The target is a DUF1579 domain-containing protein from an Elusimicrobiota bacterium.

Target sequence: MIPISHTFLLRPGLWRAQGRVFDSEHQPRIAHGEIFVEHEALQWALRGSFEIGDLSPRLEATCAVAPFRGGTAARWSLSHPAWGALEGTFDFAGRRIFSGFRSADGSRSGVQTLTQKDGRAYLAEGELRRGRVVAWSWALALRWGGLRSVR

Starting nanobody, numbered sequentially along the chain: QVQLAESGGGLVQAGGSLRLSCAASGRTFTIIAMGWFRQAPGKERDFVAGIFFPGGSTYYADSVKGRFTITRDNYKNTLYLQMDSLKPEDTAVYYCKGFILDDEELTFDDVWGQGTLVTVSS

Modelled complex:
Amino acid sequence: MIPISHTFLLRPGLWRAQGRVFDSEHQPRIAHGEIFVEHEALQWALRGSFEIGDLSPRLEATCAVAPFRGGTAARWSLSHPAWGALEGTFDFAGRRIFSGFRSADGSRSGVQTLTQKDGRAYLAEGELRRGRVVAWSWALALRWGGLRSVR
Amino acid sequence: QVQLAESGGGLVQAGGSLRLSCAASGRTFTIIAMGWFRQAPGKERDFVAGIFFPGGSTYYADSVKGRFTITRDNYKNTLYLQMDSLKPEDTAVYYCKGFILDDEELTFDDVWGQGTLVTVSS
Repeated sequence: MIPISHTFLLRPGLWRAQGRVFDSEHQPRIAHGEIFVEHEALQWALRGSFEIGDLSPRLEATCAVAPFRGGTAARWSLSHPAWGALEGTFDFAGRRIFSGFRSADGSRSGVQTLTQKDGRAYLAEGELRRGRVVAWSWALALRWGGLRSVR
Repeated sequence: QVQLAESGGGLVQAGGSLRLSCAASGRTFTIIAMGWFRQAPGKERDFVAGIFFPGGSTYYADSVKGRFTITRDNYKNTLYLQMDSLKPEDTAVYYCKGFILDDEELTFDDVWGQGTLVTVSS
């Protein structure tokens, strides 16, 4: 049973993100961006737009999420401009949302944990690996930004 | 506010060993990453070793791989650097750095210690 207190993914709307992304040499880059959660008729969508560091252009991607079917897990898929095609799950447990994910050929894999701080805030932490090497790791504070922001 | 305090520096002969400690203290914080940097006289501050706390992954500069080992004690919020097979070129001021989340404000901060001198005599 999904804990009632969770808001990310389960409530449509905007989340603003900020924090750090680390490369394979542990070099930090400032990261900030937005994740817009939509509940469409047949699937949910997480539309992300992020700036990472001074040298990277804005990265945009959409994660397609299969709606829950009576469990605590939901499958997702994503075609990311920097990380390629990935698939995984969101698994709800306590105050956390866990994600394990991988590329179709298995050459890339990762994990992410979102820890709820309150109804309007999460800490997202994760790693992406190429084989045994951690290619990227991150820590992002997510804050609720409302049902729709004016652009 | 979080503070970092290094200890364990000193004078050691080449081939010897030394263990540095870095204790993090403060109110309501989460450690995201911690690491060691060093600065030799007249040189830039260089990365030595680090840990990304969520996954536990460790990272080492090529110049210290196989000789230095970074570890942590989550209960004491303390980072250690075991330095074995020390060389004169390891002589530097060693700084602890933390990337810390303030749990109440949900804001990130980079925090540095004041440094501890390591001198390796030939």

All structures and binding outcomes here are computed, not measured.

The first step is Asp103Gln + Leu106Glu, in the binder's CDR3. Asp103 forms a salt bridge with target Lys117, while Leu106 lies against Lys117, Ala121, Ala141 and Arg143 and makes a backbone hydrogen bond to that arginine. Predicted affinity falls, and the model finds no reliable pose. Losing the charge pair or putting a carboxylate beside two alanines could each be responsible.

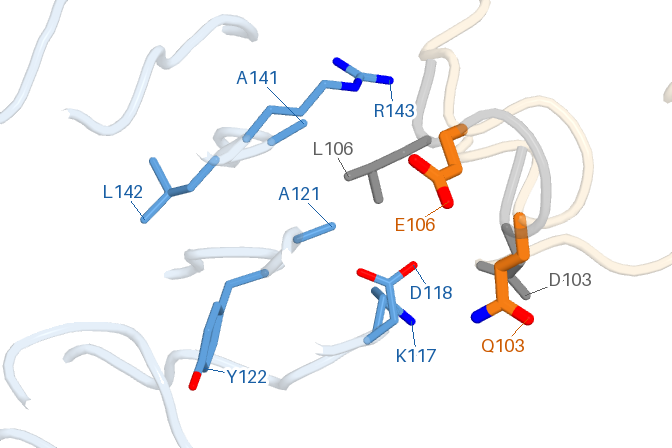
Asp103Gln + Leu106Glu overlaid on the earlier pose near target Lys117, Ala121 and Arg143, with old side chains gray, new ones orange and target residues blue. Dashes in these pictures mark polar contacts in a single prediction; the text goes by what most predictions agree on, which may be fewer bonds.

Ile32Phe + Tyr59Asn changes a CDR1 residue touching target Ala139 and a CDR2 residue resting on Ser24 and His26. The pair is predicted to impair binding. With no dependable pose, crowding at 32 and loss of the ring at 59 are both plausible causes.

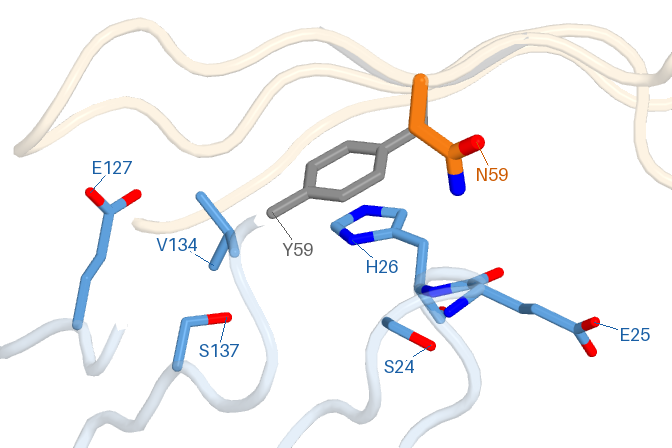
Tyr59Asn overlaid on the earlier pose, near target Ser24 and His26.

In Pro54Arg + Phe108Trp, the CDR2 proline touches target Glu125, and the CDR3 phenylalanine covers Gly19, Leu123, Ala139, Leu140 and Ala141. The result is a predicted loss, with placement uncertain. Arginine could in principle pair with the glutamate, but either long or bulky newcomer may fit badly.

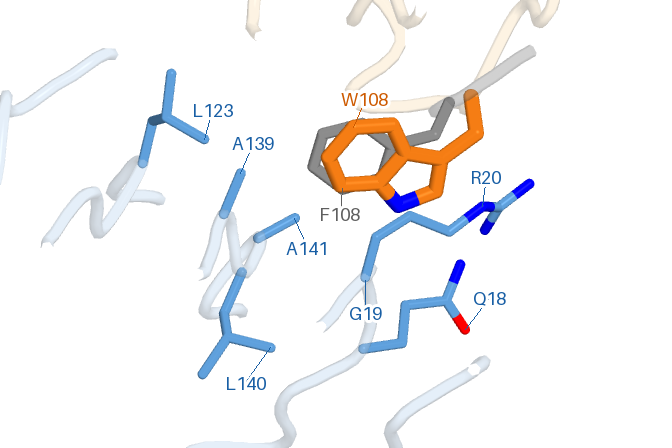
Phe108Trp beside target Gly19, Leu123 and Ala139 to Ala141.

Phe108Leu alters only the residue covering that nonpolar patch. This variant is less likely to bind, by the model, and has no settled pose. Hydrophobicity alone seems insufficient: small glycine and alanine residues leave a surface that probably suits a flat ring.

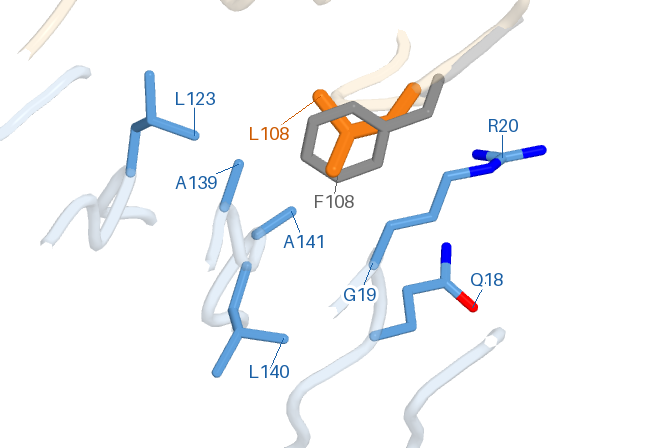
Phe108Leu with target Gly19, Leu123 and Ala139 to Ala141.

Phe108Tyr + Asp110Gly changes the same ring along with the CDR3 aspartate that pairs with target Arg20. Predicted affinity falls, leaving no trustworthy pose. The added hydroxyl may be unwelcome on a nonpolar surface, but the missing carboxylate could equally explain the result.

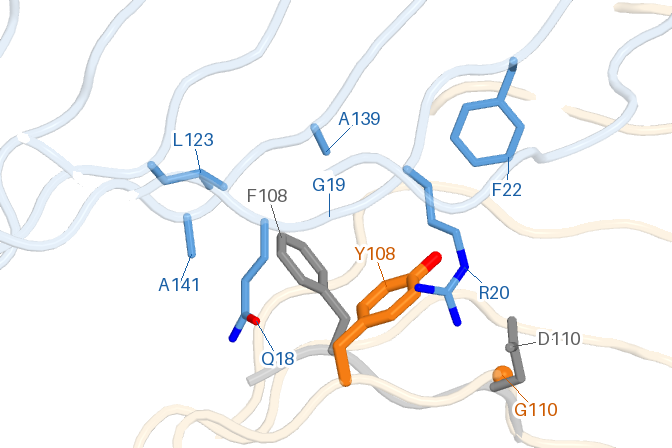
Phe108Tyr + Asp110Gly overlaid on the earlier pose, near target Arg20, Leu123 and Ala139.

Phe52Val replaces a CDR2 ring that contacts target Phe22, Glu127, Ser137 and Trp138. It brings a predicted loss, and the binder cannot be placed with confidence. Valine is probably too short to span these residues.

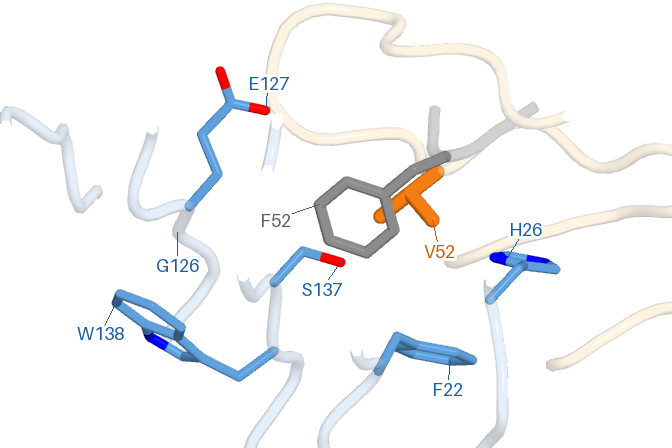
Phe52Val near target Phe22, Glu127, Ser137 and Trp138.

Phe52Thr + Phe108Ser changes both rings, one by target Phe22 and the other by Leu123. The replacements are predicted to impair binding, and no clear pose emerges. Small polar side chains presumably leave both surfaces poorly covered. The working design is still the starting sequence.

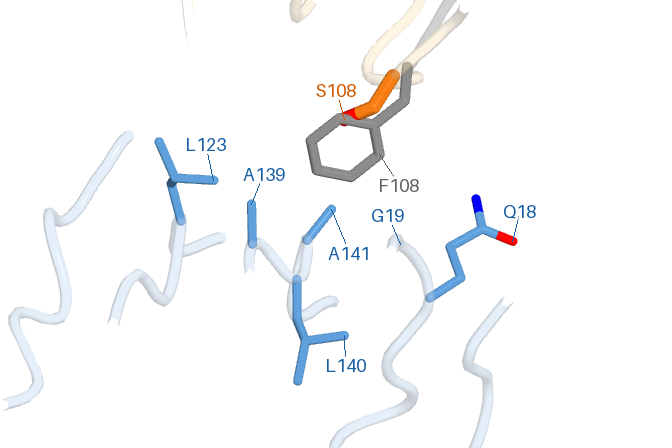
Phe108Ser overlaid on the earlier pose, near target Leu123, Ala139 and Ala141.

Ala33Thr concerns a CDR1 residue that only grazes target Phe22 and His26. Predicted affinity rises sharply. Thr33 sits firmly against both rings, suggesting that its branched side chain fills a gap left by alanine. The gain comes even though binder Lys97 now lies near the similarly charged target Arg20. Thr33 enters the working design.

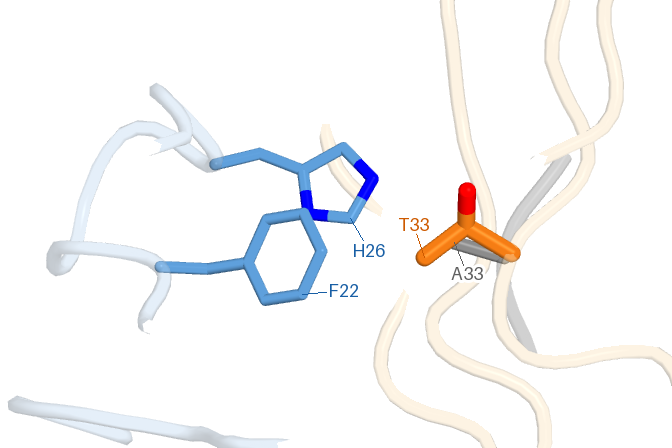
Ala33Thr beside target Phe22 and His26.

Ile32Tyr changes the neighboring binder residue, which now touches target Leu123 as well as Ala139. A large predicted loss follows, with no reliable pose. The space probably cannot take an aromatic ring, which also fits the earlier Phe32 variant.

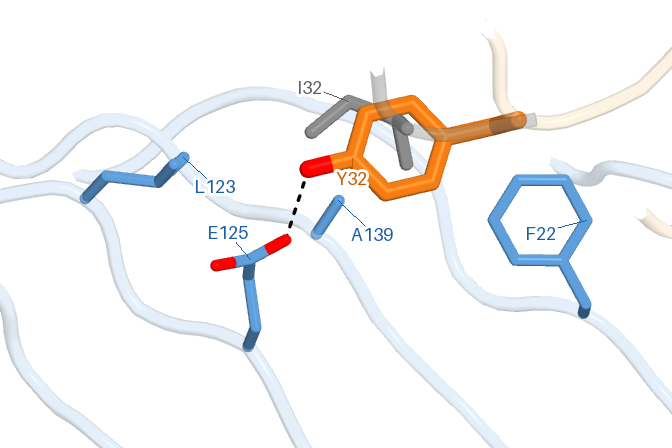
Ile32Tyr near target Leu123 and Ala139.

Leu106Met returns to the CDR3 residue lying against target Lys117, Ala121, Ala141 and Arg143. This replacement is predicted to improve binding. Met106 keeps the first three contacts and adds Tyr122, though the Arg143 contacts drop out. Elsewhere, binder Thr30 gains a hydrogen bond to Lys117 and touches Leu123, while binder Ser57 loses its bond to Glu127. A flexible nonpolar chain may follow this surface better than branched leucine or charged glutamate. Met106 is carried forward.

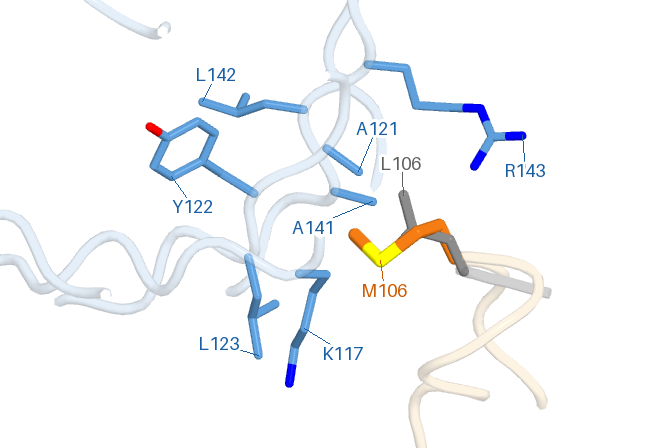
Leu106Met among target Lys117, Ala121, Tyr122, Ala141 and Arg143.

Ile100Val shortens a CDR3 residue with no lasting target contact. Predicted affinity is essentially unchanged. Valine makes no steady contact either, and the return of the bond from binder Ser57 to target Glu127 brings no evident benefit. The working design keeps Ile100.

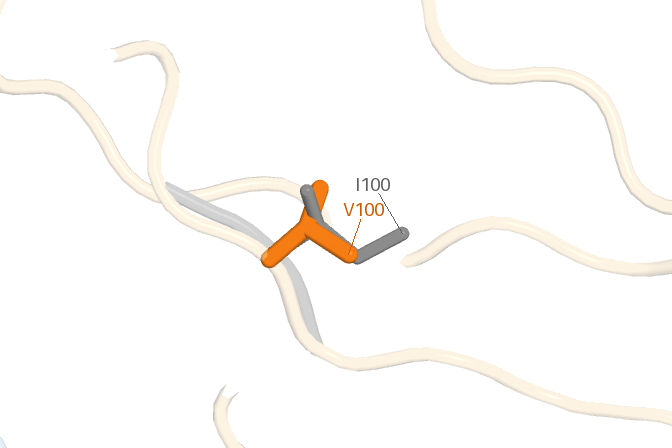
Ile100Val, with no target residue close enough to draw.

In Ser57Glu + Phe99Ser, the CDR2 serine only brushes target Glu127, Arg129 and Val134, and the CDR3 phenylalanine rests on Arg20 and Phe22. The variant is far less likely to bind, by the model, and its pose is unresolved. Glu57 might be repelled by Glu127, or Ser99 might leave a hole; the step cannot separate the two.

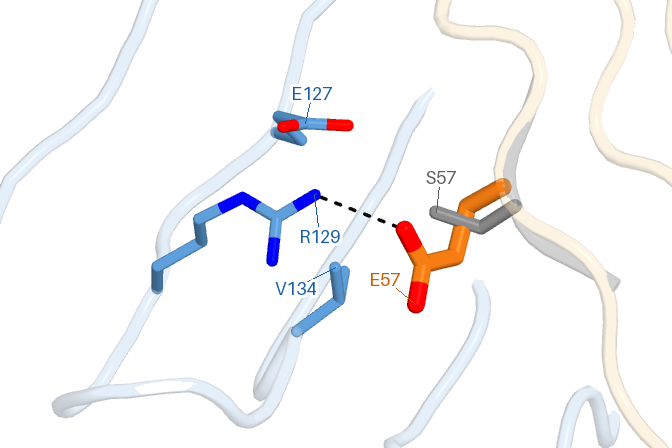
Ser57Glu near target Glu127, Arg129 and Val134.

Ile32Thr + Asp103Thr changes the binder's contact with target Leu123 and Ala139 and its salt bridge partner for Lys117. Predicted affinity falls steeply. Both threonines still touch those residues, but the salt bridge is gone. Binder Phe52 trades Phe22 for Gly126, and Ser57 hydrogen bonds to Glu127 and Arg129. The lost charge pair, added polarity at 32, or both probably outweigh those new bonds.

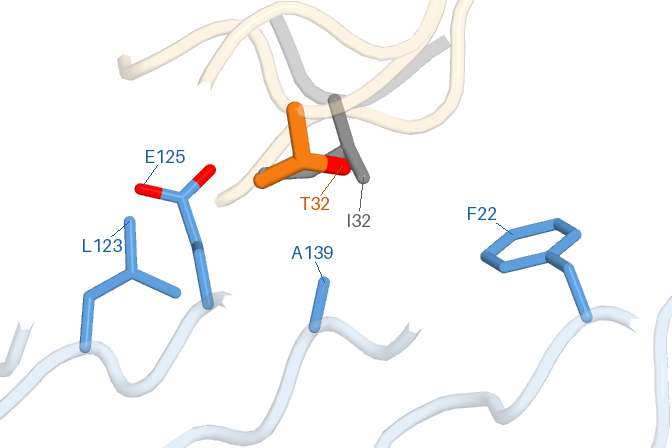
Ile32Thr near target Leu123 and Ala139.

Asp110Asn swaps the binder's salt bridge partner for target Arg20 for a neutral residue of similar shape. It is predicted to impair binding. Asn110 holds no steady contact. Binder Lys97 is no longer close to Arg20 and Ser57 regains its bond to Glu127, yet neither compensates, so the negative charge itself appears to matter.

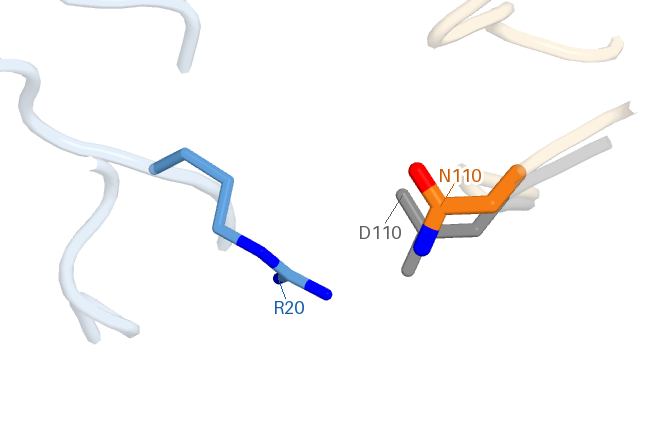
Asp110Asn beside target Arg20.

Pro54Phe + Phe99Leu replaces the binder proline on target Glu125 and the ring on Arg20 and Phe22. Together they give a predicted gain. Phe54 spreads across Val111, Thr113, Glu125 and Gly126, while Leu99 retains only Arg20. Binder Phe47, in the framework, loses its contact with His26, and Lys97 no longer sits near Arg20. Broader packing at 54 is a plausible cause, although neither replacement is tested alone. Both join the working design.

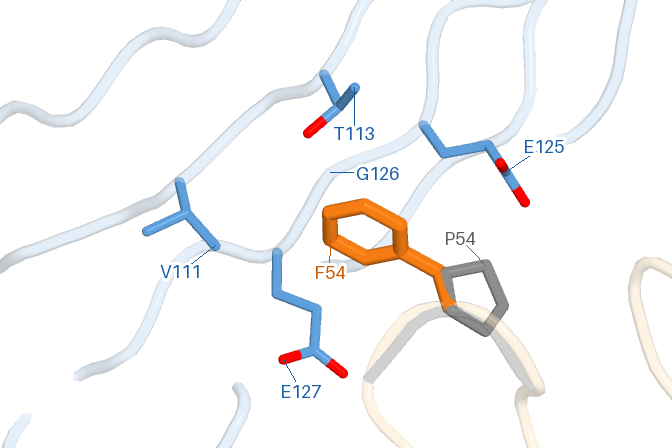
Pro54Phe with target Val111, Thr113, Glu125 and Gly126.

Glu104Leu changes a CDR3 residue that has no consistent contact with the target. Predicted affinity stays about level. Leucine also finds no partner, which probably explains why the change in chemistry matters so little. Glu104 remains.

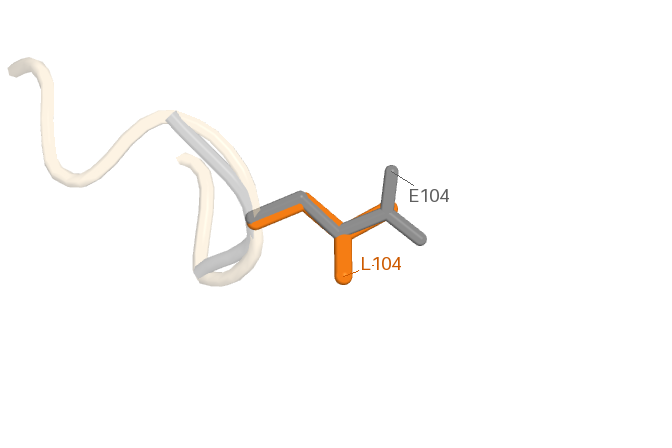
Glu104Leu, with no target residue within drawing distance.

The best design overall is Ala33Thr + Pro54Phe + Phe99Leu + Leu106Met, with a confidently modelled interface and a large predicted gain over the start.

Final sequence: QVQLAESGGGLVQAGGSLRLSCAASGRTFTIITMGWFRQAPGKERDFVAGIFFFGGSTYYADSVKGRFTITRDNYKNTLYLQMDSLKPEDTAVYYCKGLILDDEEMTFDDVWGQGTLVTVSS

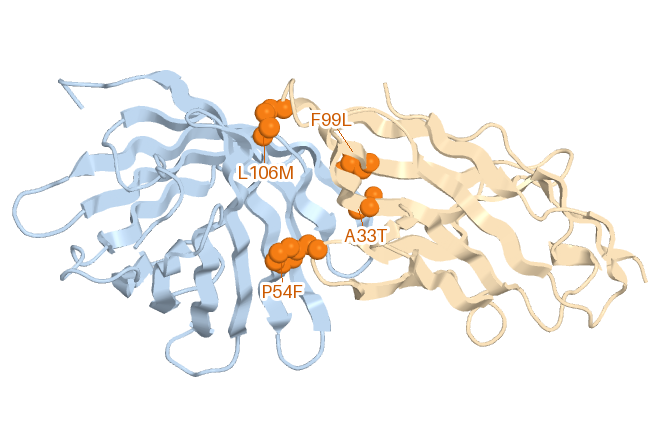
The final complex, with the target pale blue, the binder pale orange and side chains that differ from the start as orange spheres.

The predictions favor a binder that covers this target's strands with closely fitted, mostly nonpolar side chains. Phenylalanine is preferred at binder position 108, over target Gly19, Leu123 and Ala139 to Ala141, and at 52, against Phe22, Glu127 and Ser137. Position 32 suits isoleucine on Leu123 and Ala139, position 33 a small branched threonine on Phe22 and His26, and position 106 a flexible methionine between Lys117 and Ala141. Phe54 and Leu99 are favored as a pair.

Binder Asp110 and Asp103 supply charge partners for target Arg20 and Lys117, with more direct evidence for Asp110. Binder Thr30, Tyr59, Leu101 and the Glu105 backbone complete the modelled interface, though their contributions are not isolated.

The predictions argue against aromatic bulk at binder position 32, shrinking the rings at 52 or 108, and neutralizing either aspartate. Every variant that replaces Phe108 is predicted to bind less well, while the replacements tried at 100 and 104 make little predicted difference.